Student: The target is a dienelactone hydrolase domain-containing protein from a Rhodospirillaceae bacterium: MNGSESEILFNNRSISSYFSASRGSAAPGMGIVVVSAIFGVTDEMKKIADDLALEGYPTVVPDMFWRIDPGPLPSDPAGYQQGIARVKDYDRDEGLQYVVAATDFLKLQPSCNGRIAIMGFCFGGAFALLGATRLGIDASISFHGTDVGRHLDEFPKATCPLSFHYGDNDEVAPMSEVNRIIDACGELDNAEIFIYPGAQHAYMFPSRGDIYDPGAAKLSWQRALEFLDRVRS

The starting design is a 72-residue minibinder: MKVRRYLIIEIPDDDDELPPSIPGRVPRRKLKKLLKRYGVSDDLLEELDENDRVEFKKDGKTIIIYAEEVEV

Structure prediction before any mutation:
């Protein structure tokens, strides 16, 4: 069974989203907010939500661009340029309110047990971190997260488990930034980080052609599922 | 100032679709917690202290650990 288009209530307005109710267990599971890359709620993001739901995690993917530039973008040069444009002056405080609305949506679903994780990709990685440091969520996972290094001073505020995944050939999150994230994670008992030699920015996504790294994607996804299994209750 | 850190490398032995990876550079206290999770003996810590390197196999992986001095 596949998920569905859904509406997240936000201040008497609606945030377009994709929601996949958990199908892998009879009992309610931890809810997951997936915060997308700059391309928005693409078919790849919907598949990720469906895969998590099959593992027993009800999952919602809000369109973080619902107000300013709604809808998914193609992964071609024009789509990339439009994606860059829509994140350029993005109001992250307002974006975090959208994430709060998405967590509230999940907590109302019968398939959600009230616990919340945030899984972020690229642009969404900062929201997974800020969810942990500012919103008190139950787990944070991110893949090739951008701008995470801008929040190193907040890392000690996160008391939930954190999981970070980076390639060492990432031109958007260069090793100079990633090394600082590694060091911050090393000082925390609740943080893990994994580096995948040779992997580039957005290595998780088959739509990215030669950038896609199927080995690194498979291993990092396996680790994300193992992480979620450890923290689910 | 220089402190000791431990670089960990994991190499899957029996799944050629999976790449090597680096599960961080950690202080000794986190290394001890990791080794406990692997279920390996404290004898590896003694070898690591003596040689700045240890290698072992666990759960279908080769684990290599290097001791390093890093600036803080």

How does it sit?

Tutor: All structures and outcomes here are computed, with nothing measured. The binder's second strand pairs with a target strand, I22 making a backbone hydrogen bond with target I195. Binder L18 and P19 rest on the helix carrying L219, while the binder's helix meets the target around G186 to D189. Salt bridges flank these contacts. Residues numbered above 72 are always the target's.

Student: The first round combines L18Y and I22M. L18 packs against target K218 and L219, and I22 pairs with I195. What is predicted for binding?

Tutor: Decline. No reliable pose emerges. Tyrosine may be too bulky, or methionine may suit the strand less well, but the two effects can't be separated.

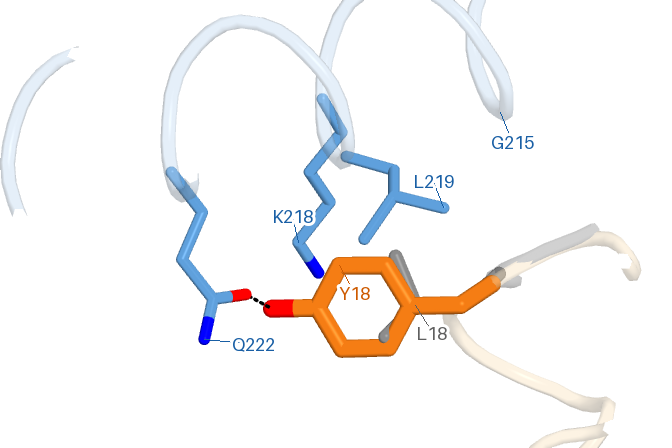
L18Y beside target G215, K218, L219 and Q222, with the old side chain gray, the new one orange and target residues blue. The close-ups each come from a single predicted structure, whose polar contacts are dashed; the text counts only contacts that most of the models share.

Student: K30 hydrogen-bonds to the backbone of target C185, L188 and A191, and touches G186 and L188. How would you describe the predicted impact of K30L?

Tutor: Strongly negative, with no dependable placement. Lysine's amine probably caps the carbonyls exposed where the target helix ends, which leucine cannot do.

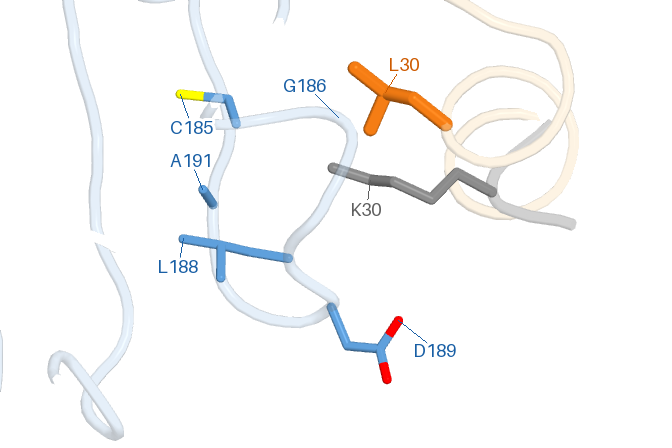
K30L with target C185, G186, L188, D189 and A191.

Student: P27 rests on target G186. Is P27N predicted to be the better binder?

Tutor: Yes, and it becomes the best design so far. N27 hydrogen-bonds to and packs against target E187, while binder V26 settles onto G186. Asparagine offers hydrogen-bond donors that proline lacks, which likely suits this acidic spot.

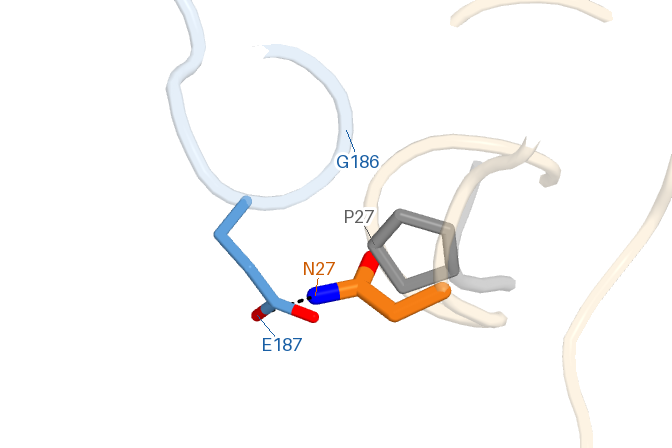
P27N with target G186 and E187.

Student: G24 only grazes target I182 and I193. What is the expected consequence of G24I?

Tutor: A large decline, and the model cannot place the binder with confidence. Those isoleucines look like inviting partners, but there may be no room for a side chain.

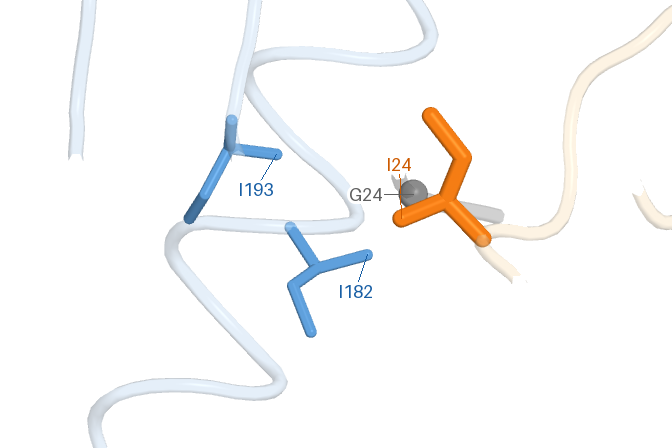
G24I with target I182 and I193.

Student: How would you describe the predicted impact of L18V, at the leucine lying on target K218 and L219?

Tutor: Strongly negative, leaving no trustworthy pose. Valine is shorter and branches nearer the backbone, so it probably misses the surface leucine reaches.

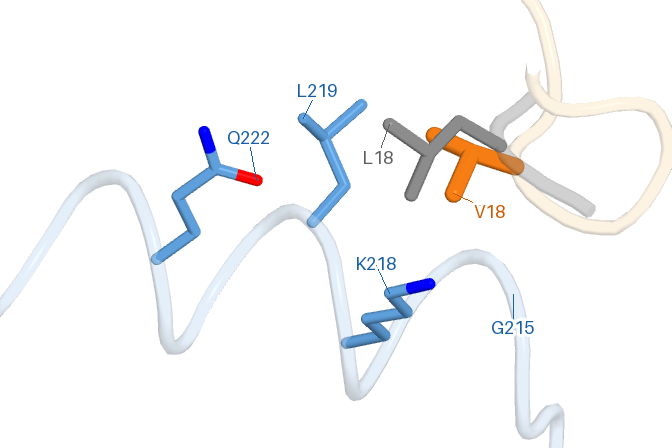
L18V with target G215, K218, L219 and Q222.

Student: G24L replaces the glycine skimming target I182 and I193. Is it predicted to bind better?

Tutor: No, far worse, again without a settled pose. Since leucine fares like isoleucine, the likely issue is bulk, or a backbone shape that favors glycine.

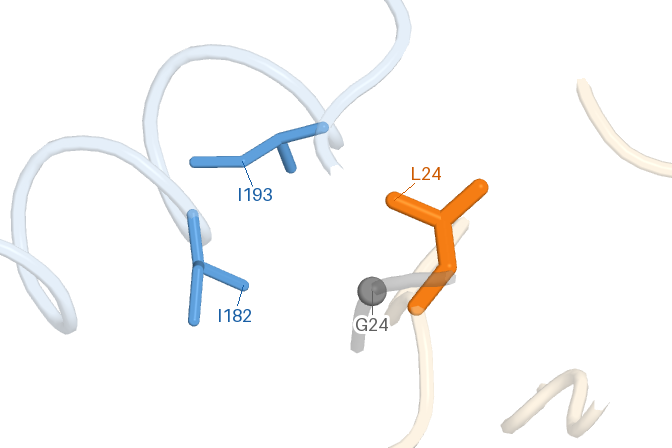
G24L with target I182 and I193.

Student: In the best design so far, I22 both pairs with and packs against target I195. What is predicted for I22K?

Tutor: A large decline, with no convincing pose. Lysine could make the same backbone bond, so the cost probably lies in bringing a charge into nonpolar surroundings.

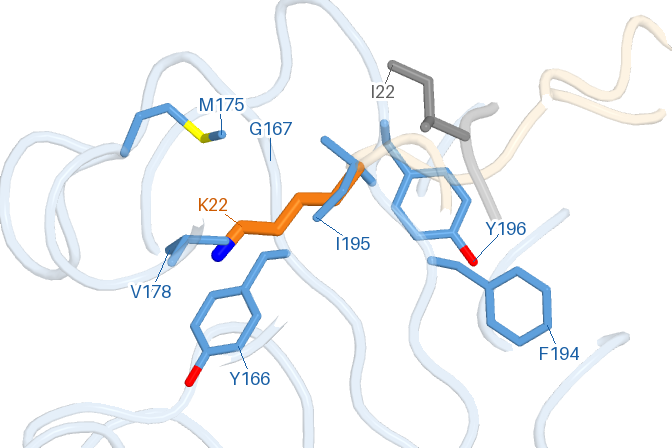
I22K, laid onto the earlier design's pose, with target Y166, M175, V178, F194, I195 and Y196.

Student: P23 lies against target F194. How would you describe the predicted impact of P23W?

Tutor: Positive, so it is carried forward. W23 also packs on F194. Its broad ring plausibly covers the phenylalanine better, and removing proline may ease the strand's geometry.

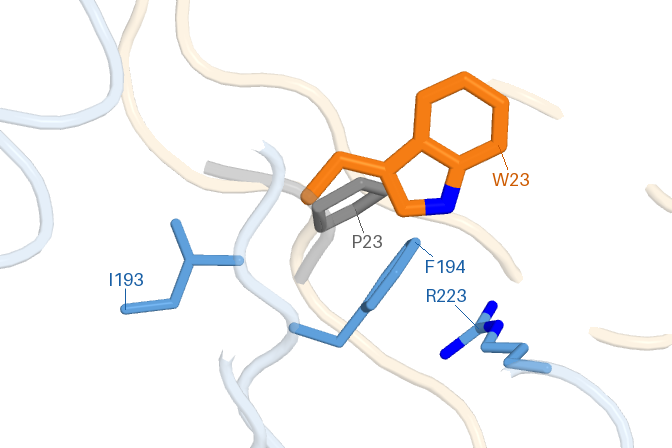
P23W with target I193, F194 and R223.

Student: K32, in the binder's helix, has no lasting contact with the target. Is K32E predicted to bind better?

Tutor: No, about the same, so K32 stays. E32 finds no partner either, which probably explains why reversing the charge matters so little.

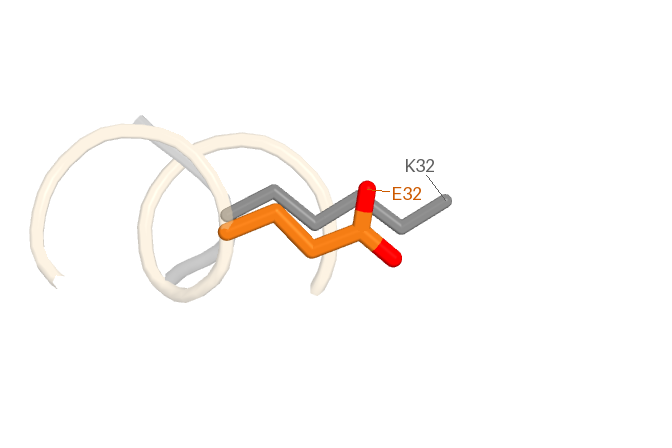
K32E, with no target residue near enough to draw.

Student: V26 sits on target G186. What is expected from V26T?

Tutor: Decline. T26 loses steady contact, binder N27 gives up its hydrogen bonds to target G186 and E187, and I22 stops packing on I195. New contacts form, W23 with E192, G24 with I193 and N27 with D189, but apparently don't compensate. The polar hydroxyl may shift the loop.

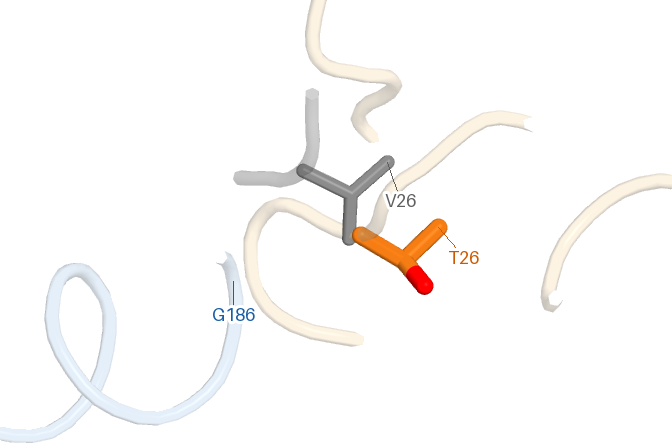
V26T with target G186.

Student: How would you describe the predicted impact of V26M, replacing that same valine on target G186?

Tutor: Positive, making it the best design so far. M26 only brushes G186, and I22's packing on I195 goes. However, binder G24 gains a backbone hydrogen bond with target I193, N27 gains a bond to G186's backbone, and K30 packs on D189. Threonine also brought the G24 bond, so keeping N27 anchored may be the difference.

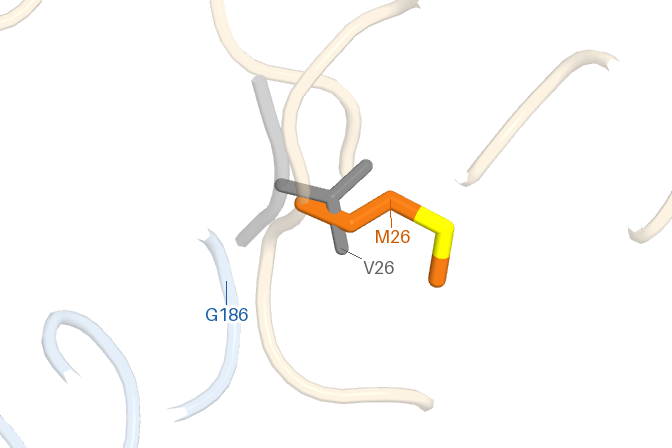
V26M with target G186.

Student: E10 forms a salt bridge with target R223. Is E10D predicted to bind better?

Tutor: No, comparably, and E10 remains. The shorter acid keeps the bridge, so either length seems to serve. Binder K61 comes near the like-charged R223, and K30 stops packing on D189, with little net effect.

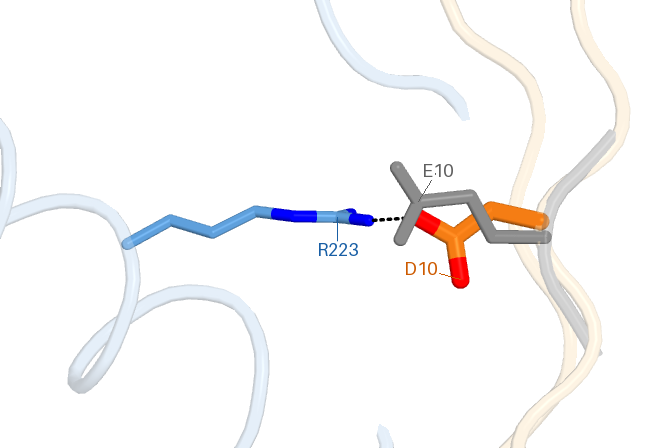
E10D with target R223.

Student: L7Y and Y38L come together, and neither L7 nor Y38 steadily touches the target. What is the predicted consequence?

Tutor: Improvement, and both are kept. Neither new residue makes steady contact, but binder R37 gains a salt bridge with target E192 and packs against R230. Repacking within the binder may reposition its helix, though neither mutation can be credited alone.

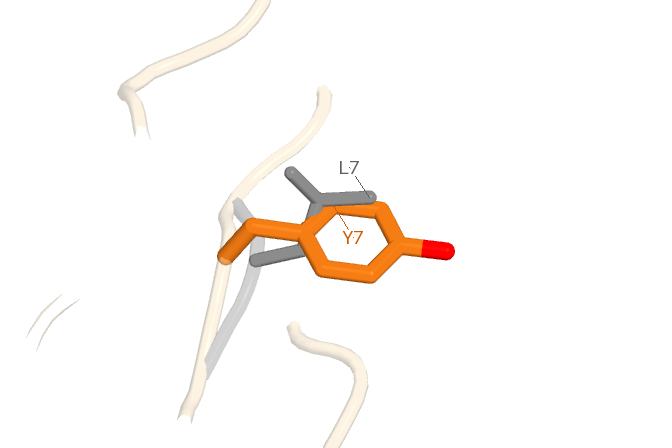
L7Y, with no target residue near enough to draw.

Student: P20 just brushes target P197. How would you describe the impact of P20H?

Tutor: Predicted to be negligible, so proline stays. H20 does pack on P197, but this contact, perhaps too peripheral, brings no clear benefit.

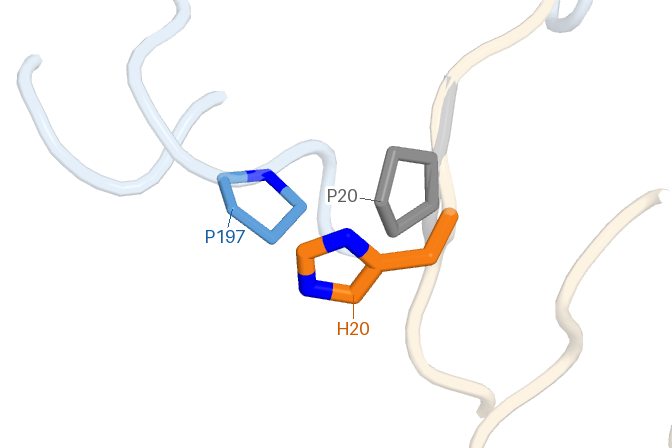
P20H with target P197.

Student: W23 packs against target F194. Is W23Q predicted to be the better binder?

Tutor: No, predicted worse, so tryptophan stays. Q23 still touches F194 and binder P19 picks up A216, but G24 loses its backbone bond with I193. Glutamine also removes the original proline, which suggests that the large aromatic ring itself helps.

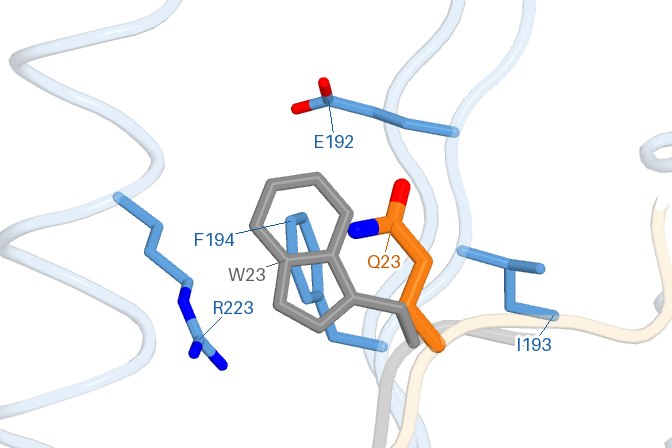
W23Q with target E192, I193, F194 and R223.

Student: Which design is best overall?

Tutor: The one carrying L7Y, P23W, V26M, P27N and Y38L. It is predicted to bind far better than the start, with a confidently modelled interface: MKVRRYYIIEIPDDDDELPPSIWGRMNRRKLKKLLKRLGVSDDLLEELDENDRVEFKKDGKTIIIYAEEVEV

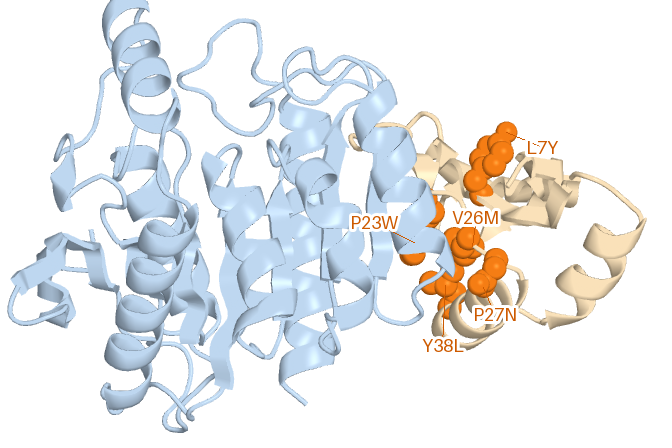
The final complex, with the target pale blue, the binder pale orange and side chains that differ from the start as orange spheres.

Student: What does this target want from a binder?

Tutor: The predictions favor backbone pairing with target I193 and I195, using isoleucine at binder position 22, a large aromatic at 23 over F194, and glycine at 24. They favor leucine at 18 against K218 and L219, and lysine at 30 to cap the target's helix end. Asparagine at 27 supplies hydrogen bonds to G186 and E187, with methionine preferred beside it at 26.

Around that core, binder R5, R25, R29, K33 and R37 meet target acids, and either acid at 10 pairs with R223. The predictions argue against bulk at 24, lysine at 22, valine at 18, threonine at 26, glutamine at 23 and trading K30's amine for a nonpolar side chain.